Client: The target is a helix-turn-helix domain-containing protein from Burkholderia.

Target sequence: MSLHHENLAWEIELPSVKKIVLLAIARAANLNNRECCPSVQHLAFKCGLSESAVRSGIEALVELGLLEVMKVPGKGRVYRVMLGVEQPA

Starting antibody Fv, numbered sequentially along each chain: VH: QVQLVQSGGEVKKPGASVKVSCKASGYTFTVYLLSWVRQAPGQGLEWMGWIVPLNRRTNYEQKFQGRVTMTTDTSTGTAYMELRSLTSDDTAVYYCARFNPELEEFSDDDPRGVWGQGTTVTVSS VL: DIQLTQSPDSLAVSLGERATINCKSSQSVYNDFTGKNKLAWYQQKPGQPPKLLIYWASTRASGVPDRFSGSGSGTDFTLTISSLQAEDVAVYYCQQDLNLRYTFGGGTKVDIK

Structure prediction before any mutation:
Amino acid sequence: MSLHHENLAWEIELPSVKKIVLLAIARAANLNNRECCPSVQHLAFKCGLSESAVRSGIEALVELGLLEVMKVPGKGRVYRVMLGVEQPA
Amino acid sequence: QVQLVQSGGEVKKPGASVKVSCKASGYTFTVYLLSWVRQAPGQGLEWMGWIVPLNRRTNYEQKFQGRVTMTTDTSTGTAYMELRSLTSDDTAVYYCARFNPELEEFSDDDPRGVWGQGTTVTVSS
Amino acid sequence: DIQLTQSPDSLAVSLGERATINCKSSQSVYNDFTGKNKLAWYQQKPGQPPKLLIYWASTRASGVPDRFSGSGSGTDFTLTISSLQAEDVAVYYCQQDLNLRYTFGGGTKVDIK
Repeated sequence: MSLHHENLAWEIELPSVKKIVLLAIARAANLNNRECCPSVQHLAFKCGLSESAVRSGIEALVELGLLEVMKVPGKGRVYRVMLGVEQPA
Repeated sequence: QVQLVQSGGEVKKPGASVKVSCKASGYTFTVYLLSWVRQAPGQGLEWMGWIVPLNRRTNYEQKFQGRVTMTTDTSTGTAYMELRSLTSDDTAVYYCARFNPELEEFSDDDPRGVWGQGTTVTVSS
Repeated sequence: DIQLTQSPDSLAVSLGERATINCKSSQSVYNDFTGKNKLAWYQQKPGQPPKLLIYWASTRASGVPDRFSGSGSGTDFTLTISSLQAEDVAVYYCQQDLNLRYTFGGGTKVDIK
């Protein structure tokens, strides 16, 4: 859980669904490795969204390069927050 | 309303470069993928690549790797596509497009695809 | 990359009759996380940019007449115009975006017989 990643997410102008999903994931992320694995059901509860809206929001955030997703046996989907990461030119 | 307005048509000689602009308005420019697509006369649609203005991530179709550069100016909401080493095979109408949004169930984003009006580039000697 | 094959290349249909256009992908365009088939249909009239008709295989875009419908899943998709109108004369393209490397079908030209 990291307030650092959440604070970075607040600085990005995003439409509401993408914004709240990013904030929830960023807050859940570990400070050091930027990873978390919240369920879609848990994110839906936290964001006040349907599970379908959460799934769509996650895909949009991956499209933008703000999240990475890894499938890990035994853990399901692990999200990596890509905020404050400098991209190669 | 969401709008993409492109620069005017150009005539170029083989070996030259062309840089087409696409001015976006009516939406948050930085947080949507913007694609470039071309269409040669009488031919189908050919995706060239996209850019994410927020972080300048690009993804180019293999055919254009090394010849194309996509950039943005976020202060003006303008995208650019530069194609180098032109040949007659590059004669086409070039479009910028924001394809269907990745998927808002909510009405905050317009789900419709948005295309610029097109820019005709003619490569001839 | 995912290749899209449209058939037929051209189609002539009498006014008020059904037009059917097929699009086949070289691999599934189904997103197993969102449950959506990442396939869209576009209409392009001469001298105009393409216009979105259908996304997610079967969802009609805003303002698109009810006579346009999409169906299919996985690799096989169909656009149907239930009662062809004069303004429907155009070239129709399928498009996929499963891996953010967009590809288009080769197009199907629809004319009035």

Consultant: Every structure and outcome here is a computed prediction, and none is confirmed by experiment.

Client: The first candidate has heavy T to N at position 28, Y to Q at position 32 and L to G at position 33, plus light N to R at position 31. What happens?

Consultant: Predicted affinity decreases sharply. Heavy N28 keeps the hydrogen bond to target E13, but heavy G33 has no side chain to replace leucine's packing against target E63. Light R31 trades a hydrogen bond to target E59 for a salt bridge, while bringing its positive charge near target R77. Heavy R57 also loses its bond to the target backbone. Any of these could contribute.

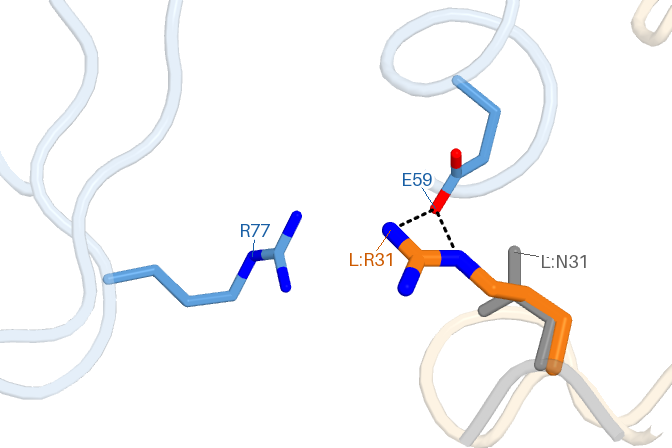
Light N to R at position 31 beside target E59 and R77, with the old side chain gray, the new one orange and target residues blue. Each close-up shows one of several predicted models, with close polar atoms joined by dashes; the description keeps to bonds found in a majority of the models.

Client: What about heavy N to K at position 55 and D to Y at position 109, with light F to S at position 33 and T to I at position 34?

Consultant: This is expected to be a much weaker binder. It cannot be placed reliably on the target, so its contacts are unknown. In the template, still the starting design, light F33 lies against target V40, R55, I58, E59 and R77, and heavy N55 hydrogen-bonds to the backbone of target L64. A small, polar serine probably cannot replace that ring.

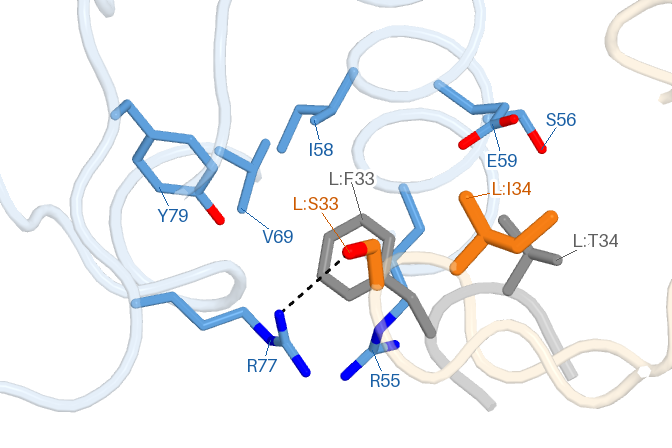
Light F to S at position 33 and T to I at position 34, with target R55, I58, E59 and R77.

Client: And heavy V to I at position 31 with light F to M at position 33?

Consultant: Predicted affinity decreases. Heavy residue 31 shifts from target L14 to P15. Light M33 keeps the backbone hydrogen bond to target R55 and still meets I58 and R77, but loses the ring's packing against V40, R55 and E59. A flexible chain may cover this patch less well.

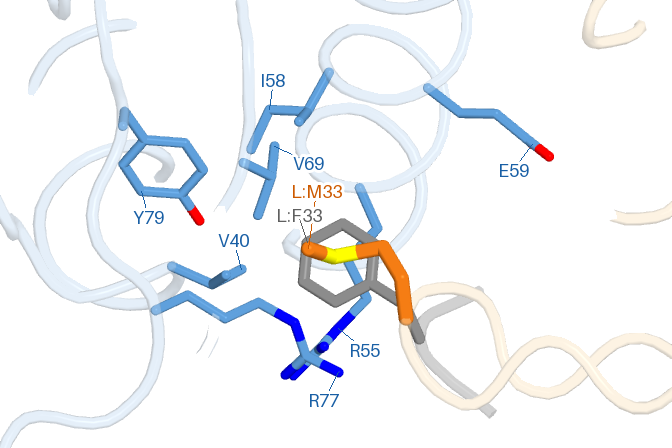
Light F to M at position 33, with target V40, R55, I58, E59 and R77.

Client: Next is heavy T to L at position 28 and E to P at position 105, with light T to I at position 34 and L to M at position 100.

Consultant: Predicted affinity increases, and this becomes the template. Heavy L28 gives up the hydrogen bond to target E13 but rests against both E13 and L14. Heavy P105 drops glutamate's bonds to target S50 and A53, so those appear dispensable. Light I34 still contacts target R55 and E59, and light M100 still contacts target E63. More nonpolar surface against the carbon stems of these charged residues may help, though no mutation is isolated.

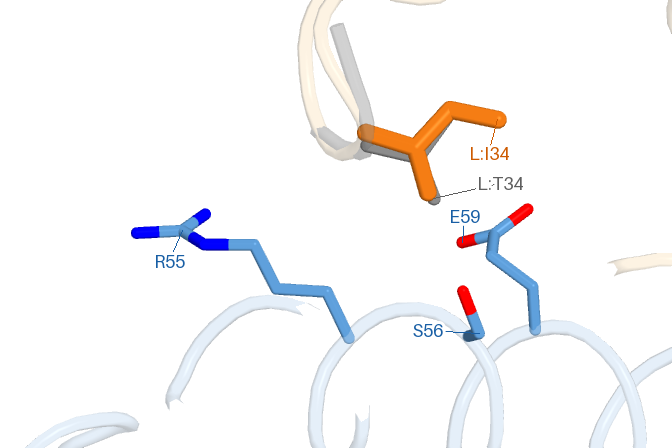
Light T to I at position 34, with target R55, S56 and E59.

Client: How about heavy L to R at position 33 and R to S at position 112, with light K to Y at position 38 and L to I at position 98?

Consultant: That candidate is expected to be a weaker binder. Heavy R33 only grazes target E63, where leucine sits snugly, so opposite charges do not guarantee a useful pairing. Light residue 38 stays marginal, and the other two positions make no lasting contact before or after.

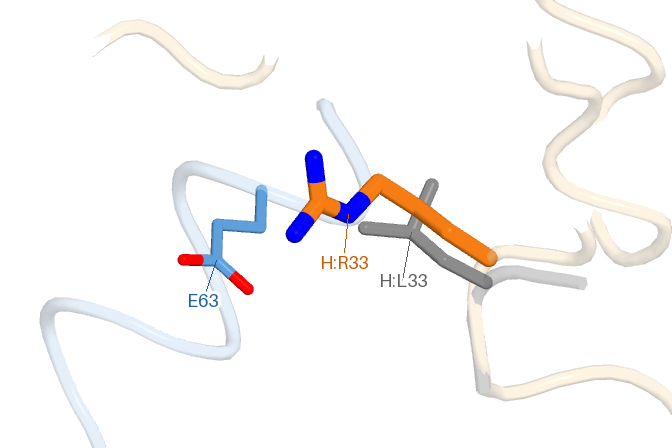
Heavy L to R at position 33, with target E63.

Client: What comes of heavy E to Y at position 102 and D to E at position 109, with light L to F at position 98?

Consultant: It is expected to be a stronger binder, and all three mutations enter the template. The contacts do not explain why, since none of these residues, old or new, holds steadily to the target in this comparison.

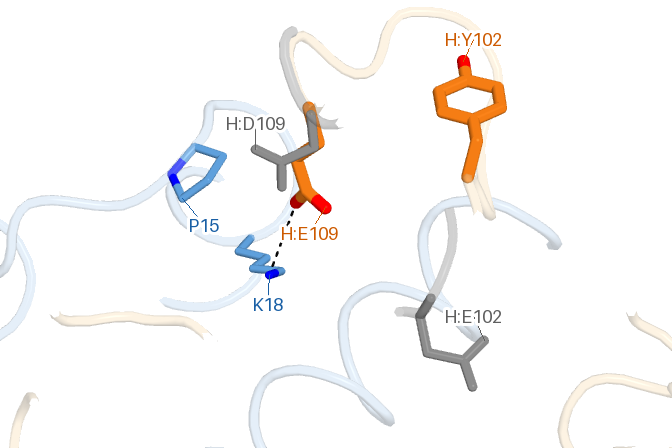
Heavy E to Y at position 102 and D to E at position 109, with target P15 and K18 and the old binder laid onto the new pose.

Client: Then heavy V to I at position 52, R to N at position 56 and R to L at position 57?

Consultant: There is a large decrease in predicted affinity. Heavy I52 keeps valine's contact with target L64, and heavy residue 56 stays unengaged. The likelier cause is the loss of heavy R57, which hydrogen-bonds to the backbone of target E63 and lies against G65. Leucine's side chain cannot donate that bond and merely brushes target P88.

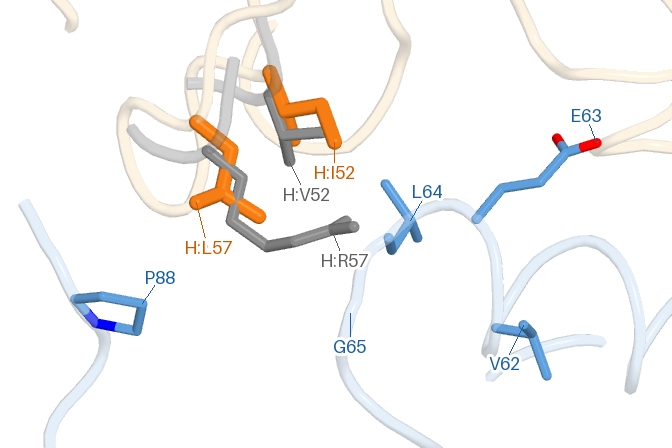
Heavy R to L at position 57 and V to I at position 52, with target E63, L64, G65 and P88.

Client: Consider heavy L to H at position 33, R to M at position 57, L to K at position 103 and E to L at position 104.

Consultant: Predicted affinity is about unchanged, so the template stays. Heavy M57 lies against target L64 and G65 without arginine's bond to the E63 backbone, but heavy H33 now bonds to that backbone. Heavy K103 loses leucine's contact with target S56, while heavy L104 extends from target V17 to K18 and S56. Gains and losses may cancel.

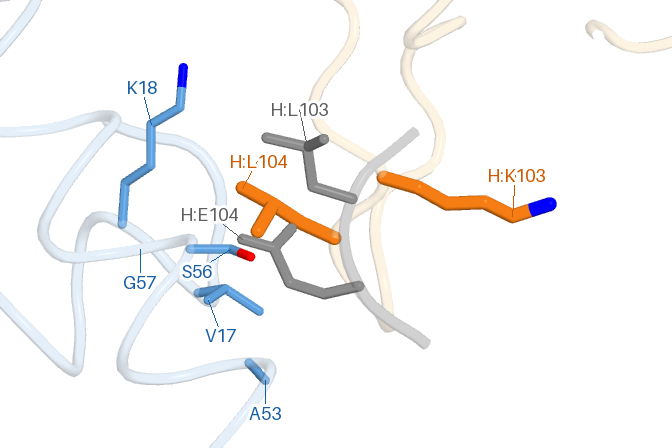
Heavy E to L at position 104 and L to K at position 103, with target V17, K18 and S56.

Client: What of heavy L to T at position 28, L to R at position 33 and V to N at position 52, with light M to L at position 100?

Consultant: Predicted affinity decreases. The pose shifts, and polar heavy N52 loses valine's hydrophobic packing against target L64. Heavy R33 bonds to the backbone of target E63, but heavy N55 and R57 lose their bonds to the target backbone. New salt bridges to target E86 and E68 apparently do not compensate.

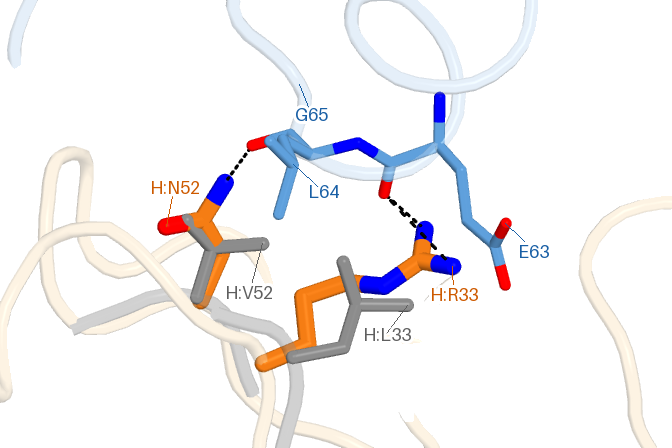
Heavy L to R at position 33 and V to N at position 52, with target E63, L64 and G65 and the old binder laid onto the new pose.

Client: And heavy L to R at position 33 and R to K at position 57, with light D to G at position 32 and I to V at position 34?

Consultant: A weaker binder is expected. Heavy R33 does form a salt bridge with target E63 here, but heavy K57 loses arginine's bond to the E63 backbone, suggesting that reach and geometry matter beyond charge. Light V34 keeps isoleucine's partners, and light G32 loses only a faint contact with target K71.

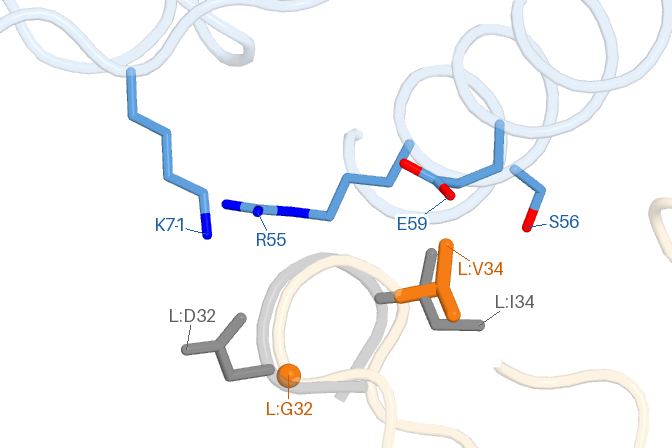
Light I to V at position 34 and D to G at position 32, with target R55, E59 and K71.

Client: How does heavy R to I at position 57 fare with light N to S at position 31?

Consultant: Predicted affinity decreases greatly. Each mutation removes a hydrogen bond: heavy I57 cannot bond to the backbone of target E63, and the shorter light S31 hardly reaches target E59. Light K38 gains a salt bridge to target E59, seemingly too little to offset the losses.

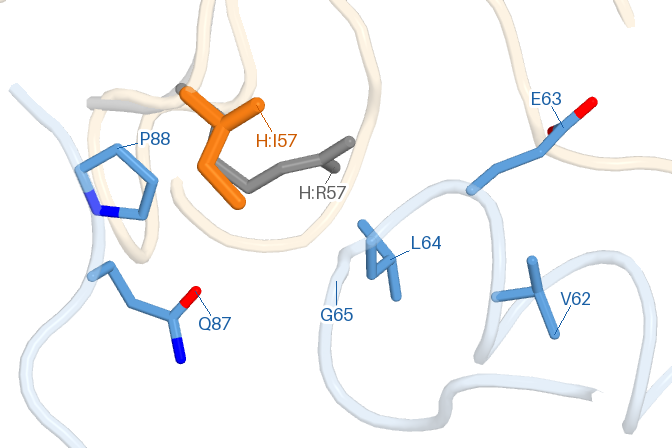
Heavy R to I at position 57, with target E63, L64, G65 and P88.

Client: Take heavy L to V at position 33 and F to V at position 106, with light F to P at position 33.

Consultant: This one is expected to be a far weaker binder. Heavy V33 still meets target E63, and heavy F106 has little contact to lose. Light P33 retains the backbone bond to target R55 but packs only against R77, so the missing ring is the likeliest cause.

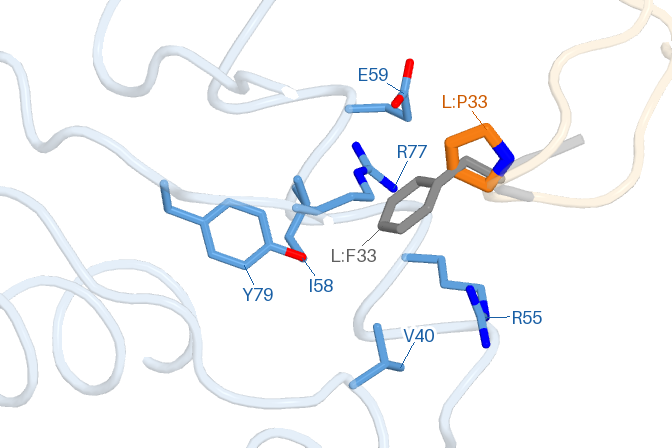
Light F to P at position 33, with target V40, R55, I58, E59 and R77.

Client: What about heavy Y to R at position 32, L to G at position 103 and D to L at position 108?

Consultant: Predicted affinity decreases. Heavy Y32 skims target P15, K18 and L64, and arginine there puts a positive charge near K18, probably causing repulsion. Heavy G103 also gives up leucine's packing against target S56. Heavy residue 108 has no stable contact either way.

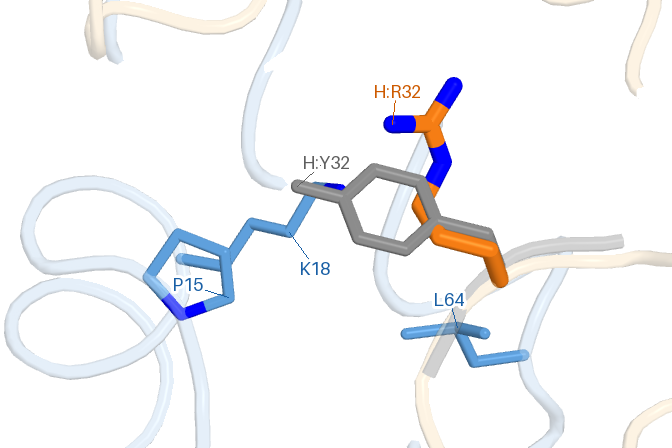
Heavy Y to R at position 32, with target P15, K18 and L64.

Client: Now heavy Y to A at position 32, L to M at position 33 and R to Q at position 56, with light F to L at position 33?

Consultant: The candidate is expected to be a weaker binder. Contacts at the mutated heavy positions change little. Light L33 still reaches target I58, E59 and R77 but no longer packs against V40 or R55, which suggests that hydrophobicity alone does not replace phenylalanine's shape.

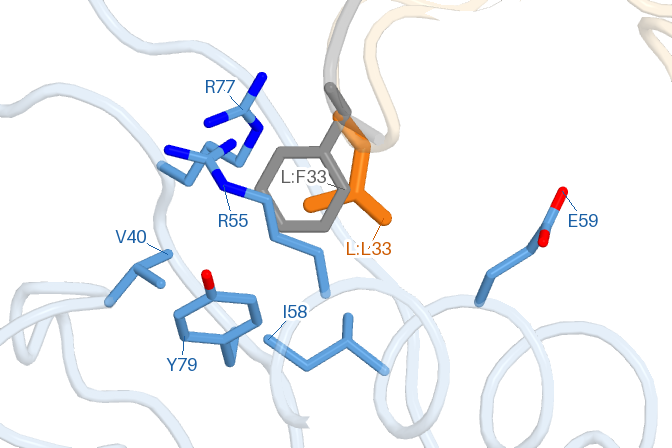
Light F to L at position 33, with target V40, R55, I58, E59 and R77.

Client: And heavy L to I at position 33 and R to T at position 56, with light F to W at position 33?

Consultant: Predicted affinity decreases here too. Heavy I33 keeps the contact with target E63, and heavy T56 stays unengaged. Light W33 preserves most of phenylalanine's contacts and adds a hydrogen bond to the backbone of target R55, but loses E59. The larger ring may fit less well, though the heavy mutations could share the cost.

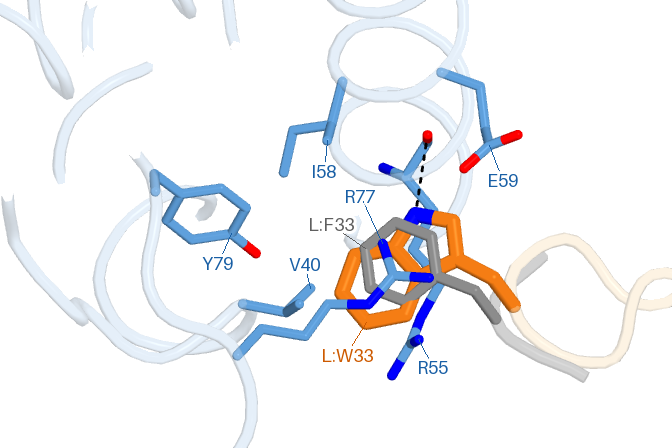
Light F to W at position 33, with target V40, R55, I58, E59 and R77.

Client: What happens with light D to Y at position 97 and Y to R at position 102?

Consultant: Predicted affinity increases, making this the template. Light R102 forms a salt bridge with target E63, where tyrosine makes no lasting contact. Heavy Y102 also gains a hydrogen bond to target E63, and the backbone of heavy L103 gains one to target S56. Light residue 97 remains unengaged, so any contribution from it is probably indirect.

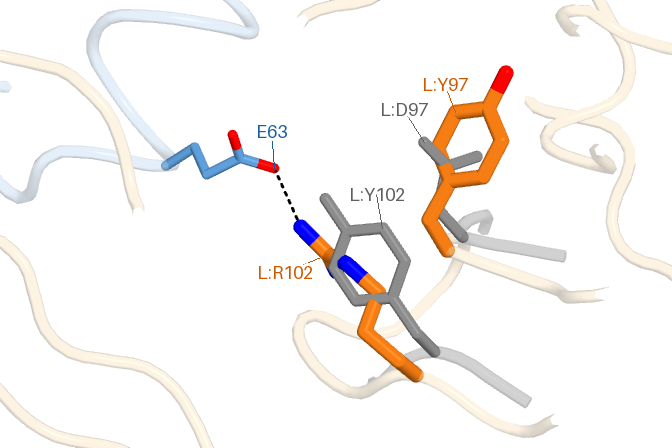
Light Y to R at position 102 and D to Y at position 97, with target E63.

Client: How about heavy Y to K at position 32, V to L at position 52 and P to L at position 53, with light K to S at position 38?

Consultant: Predicted affinity decreases steeply. No dependable pose emerges, so explanations rest on the template. Light S38 cannot keep lysine's salt bridge to target E59, heavy K32 may repel target K18, and the mutations at heavy 52 and 53 could distort the loop that meets target L64.

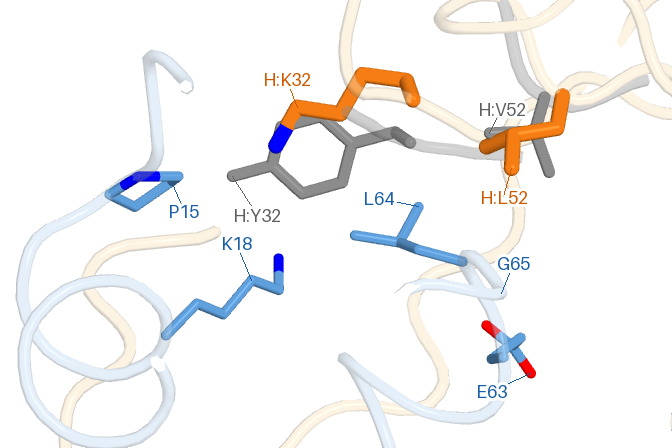
Heavy V to L at position 52 and Y to K at position 32, laid onto the template's pose, with target P15, K18, E63 and L64.

Client: Which design is best overall?

Consultant: The template carrying heavy L28, Y102, P105 and E109 with light I34, Y97, F98, M100 and R102. It is expected to be a much stronger binder than the start, and its interface is predicted with confidence.

Its sequence: VH: QVQLVQSGGEVKKPGASVKVSCKASGYLFTVYLLSWVRQAPGQGLEWMGWIVPLNRRTNYEQKFQGRVTMTTDTSTGTAYMELRSLTSDDTAVYYCARFNPYLEPFSDEDPRGVWGQGTTVTVSS VL: DIQLTQSPDSLAVSLGERATINCKSSQSVYNDFIGKNKLAWYQQKPGQPPKLLIYWASTRASGVPDRFSGSGSGTDFTLTISSLQAEDVAVYYCQQYFNMRRTFGGGTKVDIK

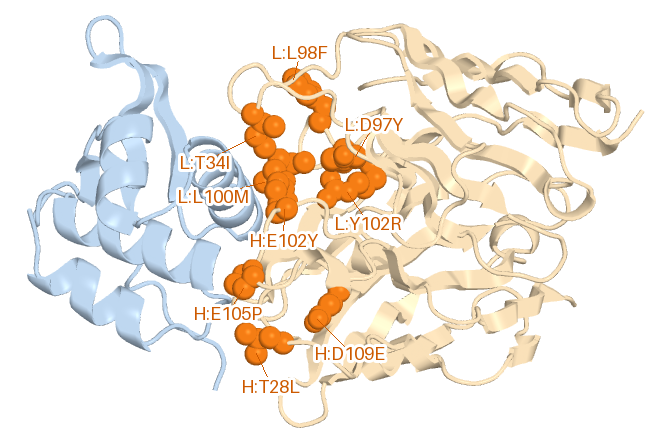
The whole final complex, with the target pale blue, the binder pale orange and side chains that differ from the start as orange spheres.

Client: So what does this target want from a binder?

Consultant: The predictions favor surrounding target E59 and E63, on one helix face, with hydrogen-bond donors and well-placed positive charges: light N31 and K38 for E59, and heavy Y102 and light R102 for E63. Nonpolar side chains at heavy 33 and 103 and light 34 and 100 pack along the same helix.

At light 33 they favor phenylalanine, spanning target V40, R55, I58, E59 and R77. Where the helix ends, heavy N55 and R57 bond to the target backbone, while hydrophobic heavy V52 and L54 cover target L64, I12 and L66.

They disfavor replacing light F33, putting arginine or glycine at heavy 33, placing a positive charge at heavy 32 near target K18, and removing heavy R57 without another donor for the target E63 backbone. Because the mutations come in groups, each of these preferences remains an inference.